Student: The target is the HTH-type transcriptional regulator SarZ: MKNNKNLLLKNQLCFALYAATNSITRVYRPKLDKVGITYPQYLVLLVLWEFDGLTIKELATRLRLNSAMITPLVKRLEKIELIFRKRNSEDERKVNVFLTTKGKKLENSVSELQKQVASRTDLSDSNFYKLRDTLHNLVDTLSMDQSSSVVD

The starting minibinder is: QKLTAEEVKELLKEYLDEVLEDYLSGAEKEDFVDMVLEQFEEEAKKSGDSEDPREILEKVMEAFQEQASLFPAEAVDAAEEVFERLEARQ

A model of the two together, with the target as the first chain:
Amino acid sequence: MKNNKNLLLKNQLCFALYAATNSITRVYRPKLDKVGITYPQYLVLLVLWEFDGLTIKELATRLRLNSAMITPLVKRLEKIELIFRKRNSEDERKVNVFLTTKGKKLENSVSELQKQVASRTDLSDSNFYKLRDTLHNLVDTLSMDQSSSVVD
Amino acid sequence: QKLTAEEVKELLKEYLDEVLEDYLSGAEKEDFVDMVLEQFEEEAKKSGDSEDPREILEKVMEAFQEQASLFPAEAVDAAEEVFERLEARQ
């Protein structure tokens, strides 16, 4: 009896997450393109709309990306005048990232865009936030094992 | 004739620009390519005196795969073929 139900594709959490991510980002991309930003750029702006003036390292940490991935996004966003970079006055080795007036004003247009994408999920508010929180907890759990790989 | 790390980086840019044209918008392609090249420079600095292009490419591909969900799967697959092709030339 070769019925390992834990190996059925429909029972794979990893595949469900993979497919969901691809589907959601496909909905975002054409809408974001119309407002002149990419999906990775959108993620950077989400952080800055909440916490303006962060360093490159702080952005990377919040997005769970390495700094090599953040730096080019910041340069592109500066080129299209949505942000600007400024040397930290207390530590000139650090660079802080700030929204421009244009970048601040873009938030309202993107907020309407995000609502359109969220409505496509057809999830109740309760289920939406429950799923989000479950996924955050999963990521936190899995990340702790990487930081303690050495056995004493 | 083996290529230097800088020559491999330039070929990586050239091949990615060409291959990704069919999968990404201009802005998305620029983000993708810039992210890969920045990672390449970071890994090259870590390799120090060795600057072995094959080792650098392997580490760049590994680091990029960890964050590949930012882009369409088709584009990531196409880029991985470019990494493999350049790695094989070394």

Tutor: All structures and binding effects here are computed predictions, not experimental findings.

Student: Would Glu28Tyr/Met35Phe/Glu42Asp be a stronger or a weaker candidate for binding the target?

Tutor: Far weaker, the prediction suggests. In the parent, Glu28 forms a salt bridge with target Arg29, Met35 rests against target Met69 and Leu73, and Glu42 touches target Ala68. The mutant cannot be placed reliably. Losing the charge pair or adding bulky rings could hurt, but no substitution can be singled out.

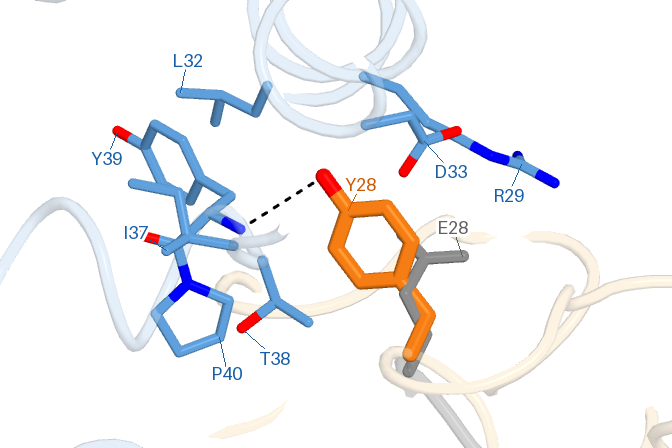
Glu28Tyr near target Arg29 and Thr38, with the old side chain gray, the new one orange and target residues blue. Throughout, dashed lines are the polar contacts of just the one model drawn; the text counts only contacts that most of the models share.

Student: Is Met35Gly/Ser69Met a gain-of-affinity substitution pair?

Tutor: No, predicted affinity falls. Without a side chain, binder Gly35 only grazes the hydrophobic patch that Met35 covers, and glycine also tends to destabilize helices. The binder's new Met69 reaches target Thr21, but the pair is still a net loss.

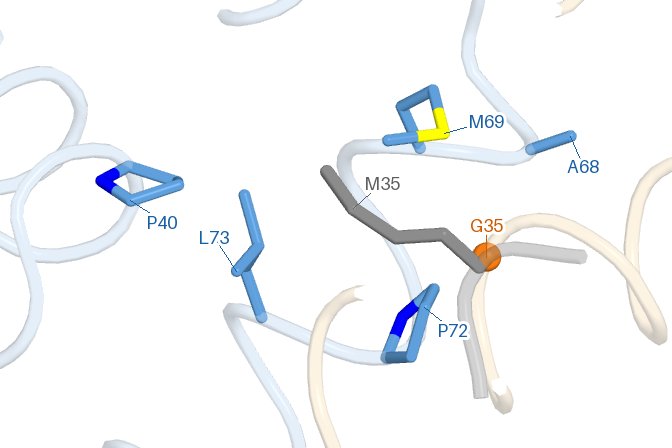
Met35Gly beside target Met69, Pro72 and Leu73.

Student: Could Met35Ile/Glu38Tyr cost the binder some of its grip?

Tutor: No, the modelled grip tightens, and this becomes the parent. Binder Ile35 keeps target Met69 and Leu73 and adds target Pro72. Binder Tyr38 keeps target Ala68 and Pro72 and adds Thr71. This largely nonpolar stretch plausibly suits a branched hydrocarbon and a ring, though their shares are unknown. The gain comes even though binder Gln39 loses its hydrogen bond to target Asn66.

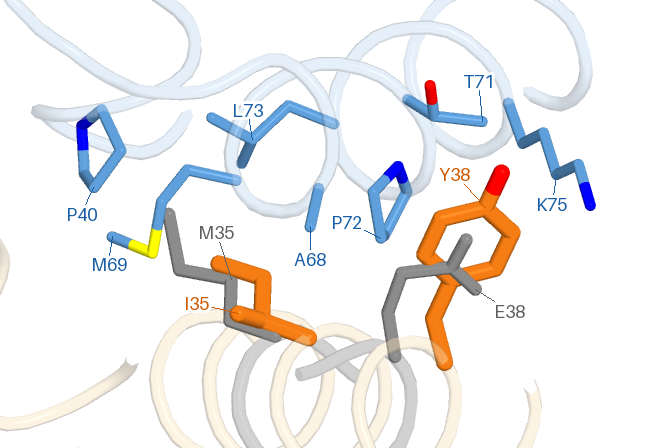
Met35Ile and Glu38Tyr against target Ala68, Met69, Thr71, Pro72 and Leu73.

Student: Would Leu70Ala make a stronger or a weaker candidate?

Tutor: Weaker, by prediction. From a binder loop, Leu70 reaches target Pro40, Leu65 and Met69. Alanine retains only Pro40, probably leaving this hydrophobic pocket underfilled.

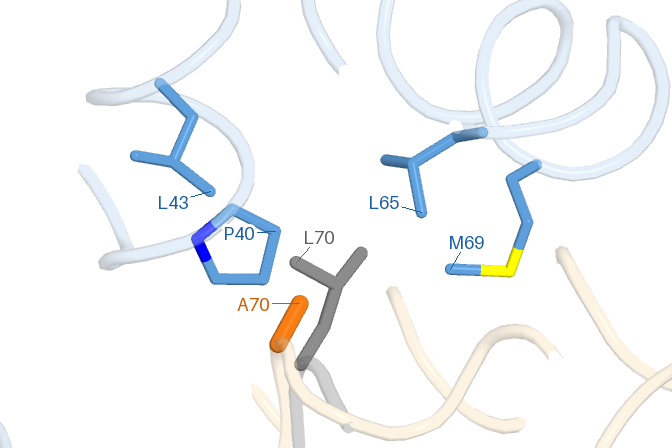
Leu70Ala among target Pro40, Leu43, Leu65 and Met69.

Student: Does Gln67Tyr/Pro72Trp raise affinity?

Tutor: No, computed affinity drops sharply, and the binder shifts on the target. Binder Gln67 hydrogen-bonds to the backbone of target Asn66 and touches Leu65 and Met69; tyrosine keeps only Met69. At binder position 72, tryptophan meets target Pro40 instead of Arg29. Binder Leu70 also loses target Pro40 and Met69, so the large rings may be displacing a good fit.

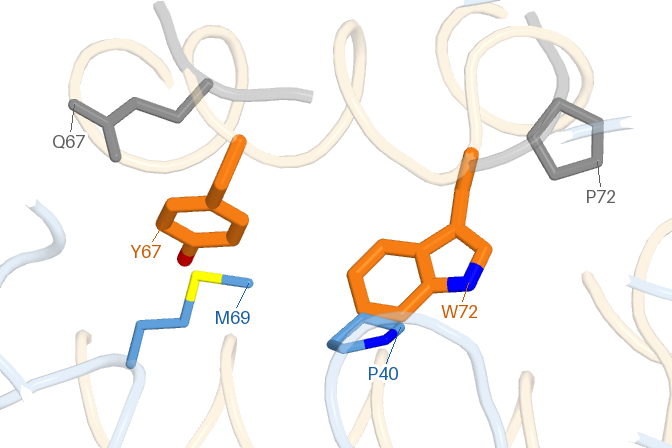
Gln67Tyr and Pro72Trp near target Pro40 and Met69, with the old binder laid onto the new pose.

Student: Could Leu70Ile loosen the grip?

Tutor: No, it tightens in the model, giving a new parent. Binder Ile70 keeps target Pro40, Leu65 and Met69, while its backbone hydrogen-bonds to target Arg29. Binder Glu28 and Asp31 also settle against target Pro40 and Gln41, respectively. Size is unchanged, so the different branching may seat the loop better.

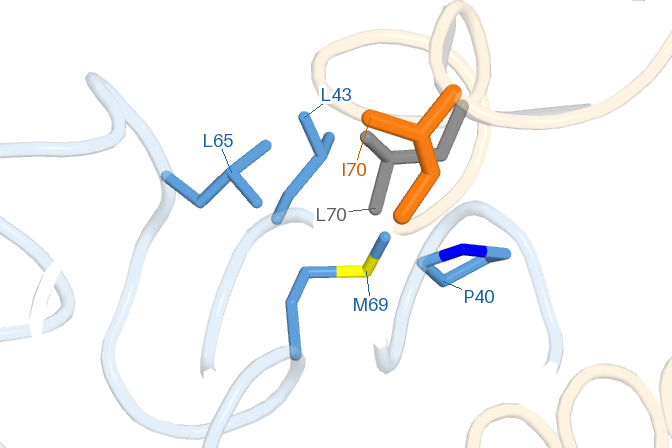
Leu70Ile among target Pro40, Leu43, Leu65 and Met69.

Student: Is Glu28Asp/Phe71Gln a stronger or a weaker candidate?

Tutor: Much weaker, the model indicates. Binder Asp28 preserves the salt bridge to target Arg29 but no longer reaches Pro40. Binder Phe71 also lies against target Pro40, a contact glutamine loses, and binder Ile70 gives up its backbone hydrogen bond. Uncovering that proline may be costly, though either substitution could be responsible.

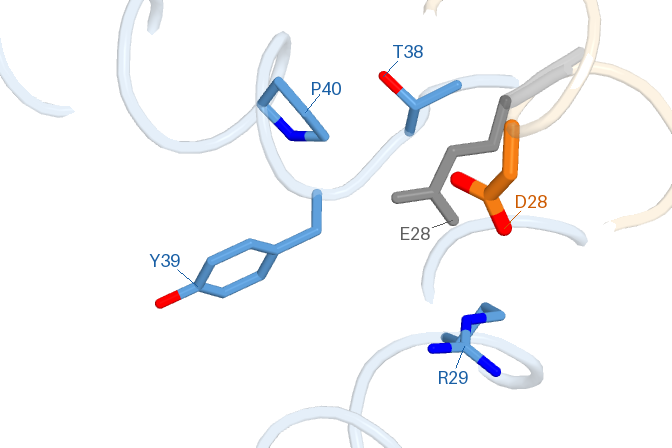
Glu28Asp beside target Arg29, Thr38 and Pro40.

Student: Is there an affinity gain from Tyr38Ile/Ile70Phe?

Tutor: No, a large loss is predicted, with no dependable bound arrangement. The parent's Tyr38 spreads over target Ala68, Thr71 and Pro72, while its Ile70 fits among target Pro40, Leu65 and Met69. Isoleucine might cover too little at the first site, or phenylalanine might crowd the second.

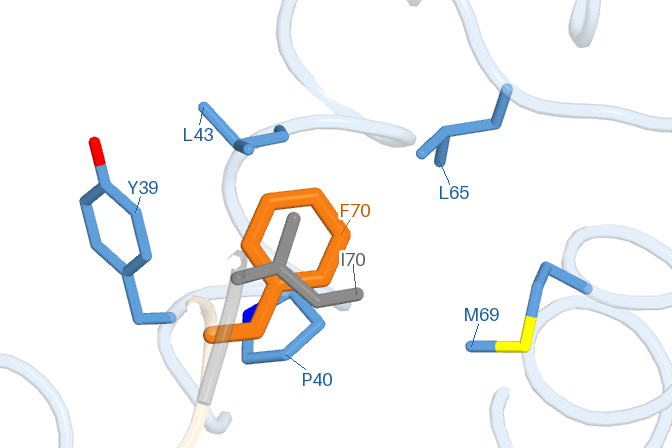
Ile70Phe near target Pro40, Leu43, Leu65 and Met69.

Student: Could Glu28Gln/Ile35Val cost some grip?

Tutor: Yes, the predicted grip loosens. Binder Gln28 stays beside target Arg29 but loses the salt bridge and the Pro40 contact. Binder Val35, a carbon shorter, no longer reaches target Leu73. The backbone hydrogen bond from binder Ile70 goes too, and the costs cannot be separated.

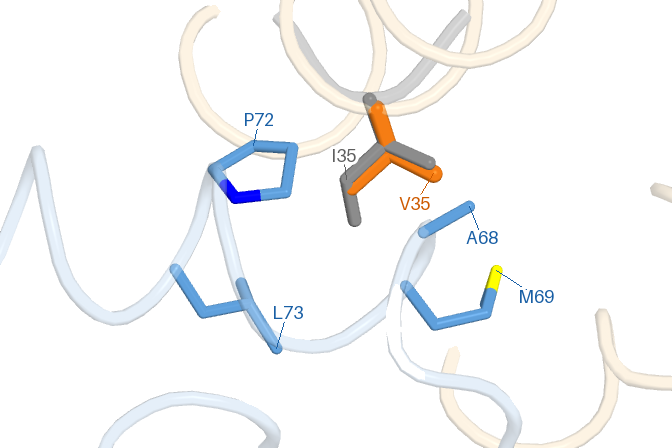
Ile35Val beside target Met69, Pro72 and Leu73.

Student: Would Tyr38His bind more strongly or more weakly?

Tutor: More weakly, it is predicted. Histidine touches the same target residues, Ala68, Thr71 and Pro72, so the local contacts do not explain the loss. Its smaller, more polar ring may cover them less well. Elsewhere, binder Glu28 slips off target Pro40.

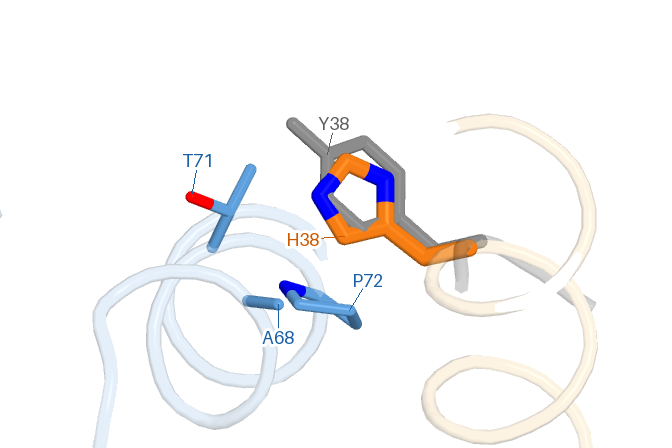
Tyr38His against target Ala68, Thr71 and Pro72.

Student: Does Ile70Asp/Glu74Ala improve affinity?

Tutor: No, expected affinity falls steeply, and the model finds no convincing placement. The parent's Glu74 only brushes target Arg26, whereas its Ile70 occupies the hydrophobic pocket. Burying a charged aspartate there is the likelier problem, though it is not tested alone.

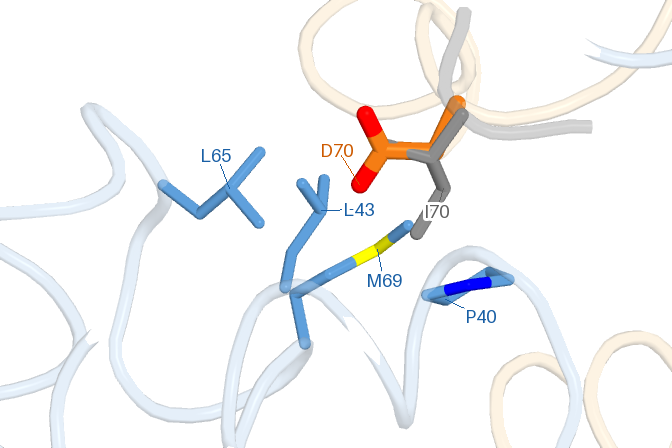
Ile70Asp among target Pro40, Leu43, Leu65 and Met69.

Student: Might Ser25Ala/Phe71Met weaken the hold?

Tutor: Yes, greatly in the prediction, which leaves the binder's position uncertain. The parent's Ser25 scarcely meets target Asp33, while its Phe71 sits against target Pro40. Methionine is hydrophobic but lacks the flat aromatic face that pairs well with proline. That may matter, although the serine could also help shape its own loop.

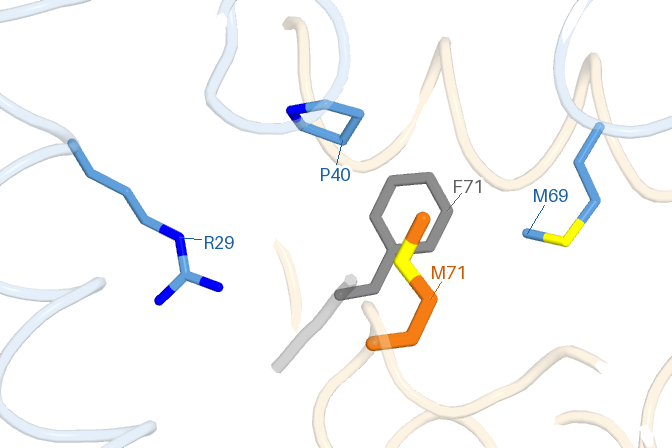
Phe71Met near target Arg29, Pro40 and Met69.

Student: Would Glu30Gln be a stronger or a weaker candidate?

Tutor: Neither; it looks about equivalent in the model, so the parent stays. Binder Gln30 still touches target Arg76 but gives up the salt bridge. That charge pair seems dispensable, perhaps because binder Asp34 also pairs with this arginine.

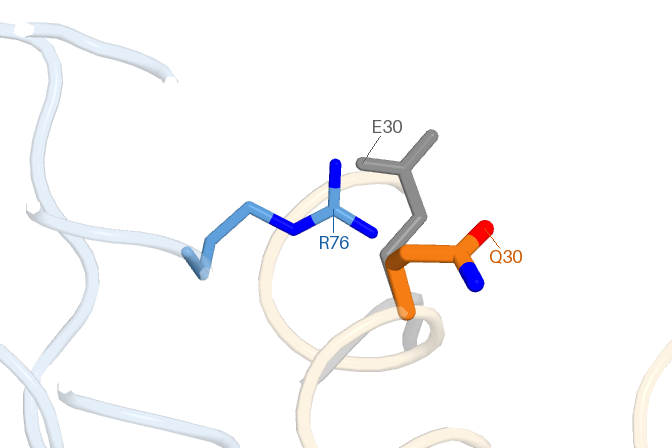
Glu30Gln beside target Arg76.

Student: Does Ser25Thr/Phe71Asn gain affinity?

Tutor: No, predicted affinity is far lower, and no trustworthy complex emerges. Binder Ser25 is marginal to the interface, while small, polar asparagine seems a poor stand-in for binder Phe71 against target Pro40. Suspicion again falls on the missing ring, without proof.

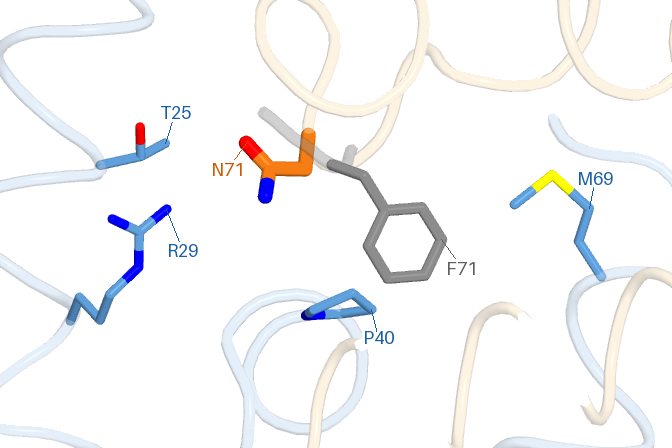
Phe71Asn near target Thr25, Arg29, Pro40 and Met69.

Student: Could Asp31Glu/Gln67Val cost the binder grip?

Tutor: Yes, the computed grip loosens. Binder Glu31 keeps the hydrogen bonds to target Thr38 and Gln41 and extends to Arg76. Binder Val67 retains target Leu65 and Met69, but its side chain cannot hydrogen-bond to the Asn66 backbone. That loss may contribute, or the longer acid may nudge its neighbours, since binder Glu28, Glu30 and Ile70 also lose contacts.

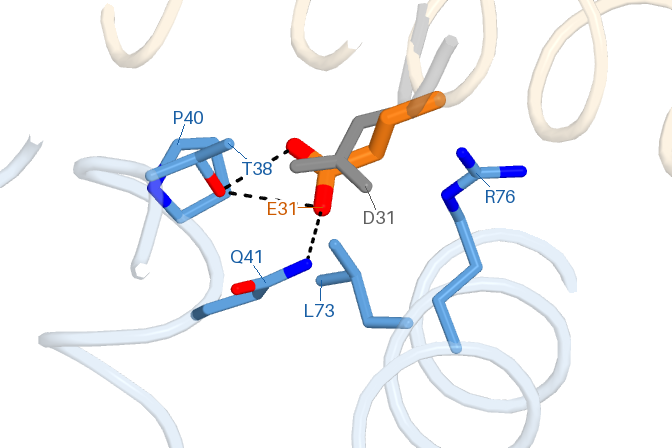
Asp31Glu near target Thr38, Gln41, Leu73 and Arg76.

Student: Would Glu30Gln/Gln39Met/Ala73Pro be stronger or weaker?

Tutor: Stronger, by prediction, and it becomes the parent. Binder Met39 adds target Met69 to the existing Ala68 contact, extending the nonpolar cover. Binder Pro73 keeps target Tyr18, adds Asn22 and may stiffen the start of its helix. Glu30Gln again drops the salt bridge to target Arg76 and is about neutral alone, so the gain probably comes from one or both of the others.

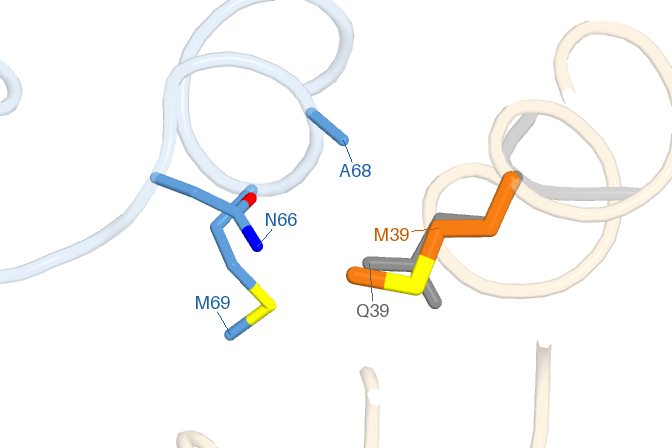
Gln39Met near target Asn66, Ala68 and Met69.

Student: Is Asp31Gly a gain-of-affinity substitution?

Tutor: No, it greatly reduces predicted affinity. Binder Asp31 hydrogen-bonds to target Thr38 and Gln41 and touches Leu73; glycine makes no lasting contact. As the only substitution, it points to a polar anchor here, though glycine may also loosen the helix.

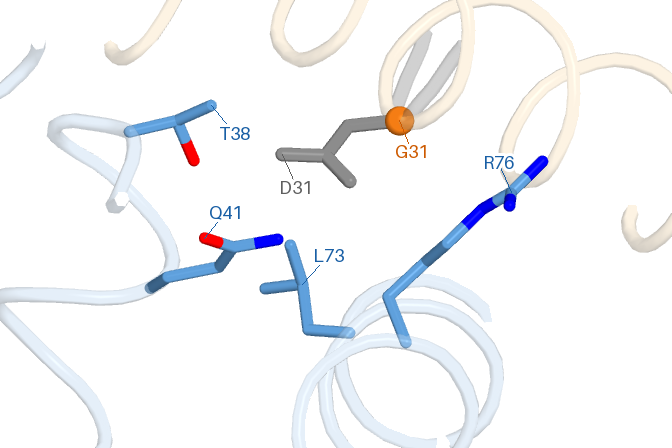
Asp31Gly beside target Thr38, Gln41 and Leu73.

Student: Could Glu28Gln/Ile35Glu/Phe71Tyr cost some grip?

Tutor: Yes, the modelled grip is far looser, with no reliable docking. The mutant removes the charge facing target Arg29, puts an acid where the parent meets target Met69, Pro72 and Leu73, and adds a hydroxyl to the ring beside target Pro40. Charge on the hydrophobic patch is a plausible culprit, but none is isolated.

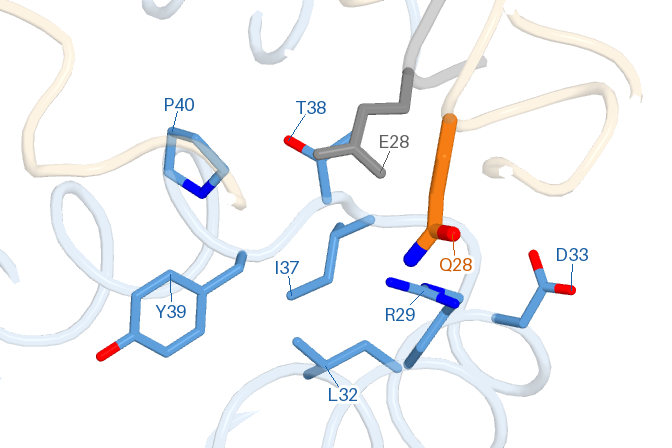
Glu28Gln near target Arg29, Thr38 and Pro40.

Student: Which design is best overall?

Tutor: The one carrying Glu30Gln/Met35Ile/Glu38Tyr/Gln39Met/Leu70Ile/Ala73Pro, which is predicted to bind far better than the start, with a confidently modelled interface: QKLTAEEVKELLKEYLDEVLEDYLSGAEKQDFVDIVLYMFEEEAKKSGDSEDPREILEKVMEAFQEQASIFPPEAVDAAEEVFERLEARQ

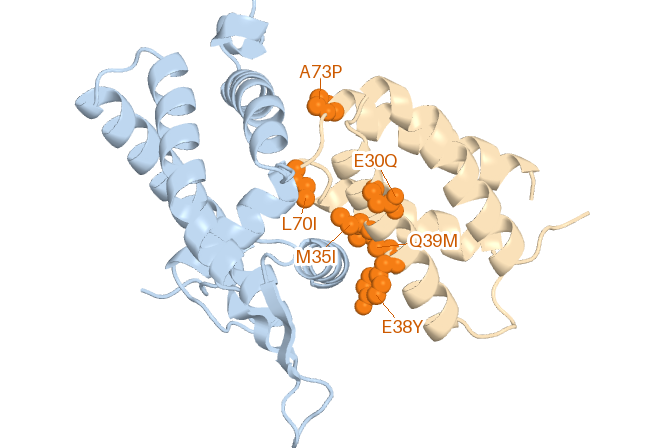
The whole final complex, with the target pale blue, the binder pale orange and side chains that differ from the start as orange spheres.

Student: What does this target want from a binder?

Tutor: The predictions favor close-fitting nonpolar cover held by polar anchors. On the binder's second helix, Ile35, Tyr38 and Met39 cover target Ala68, Met69, Thr71, Pro72 and Leu73, with tyrosine preferred to histidine at 38. In the binder loop, position 70 favors isoleucine over leucine, and leucine over alanine, for the pocket of target Pro40, Leu43, Leu65 and Met69. Binder Pro73 adds contact at target Tyr18 and Asn22.

The best-supported anchor is binder Asp31, bonding to target Thr38 and Gln41. Binder Glu28 at target Arg29, Gln67 at target Asn66 and Phe71 at target Pro40 also look worth keeping, though they are only ever changed alongside other residues. Binder position 30 can do without its charge.

The predictions disfavor stripping back the side chains at binder positions 31 and 70. Less certainly, they warn against shrinking 35, placing acids at 35 or 70, and putting bulky rings at 67, 70 or 72.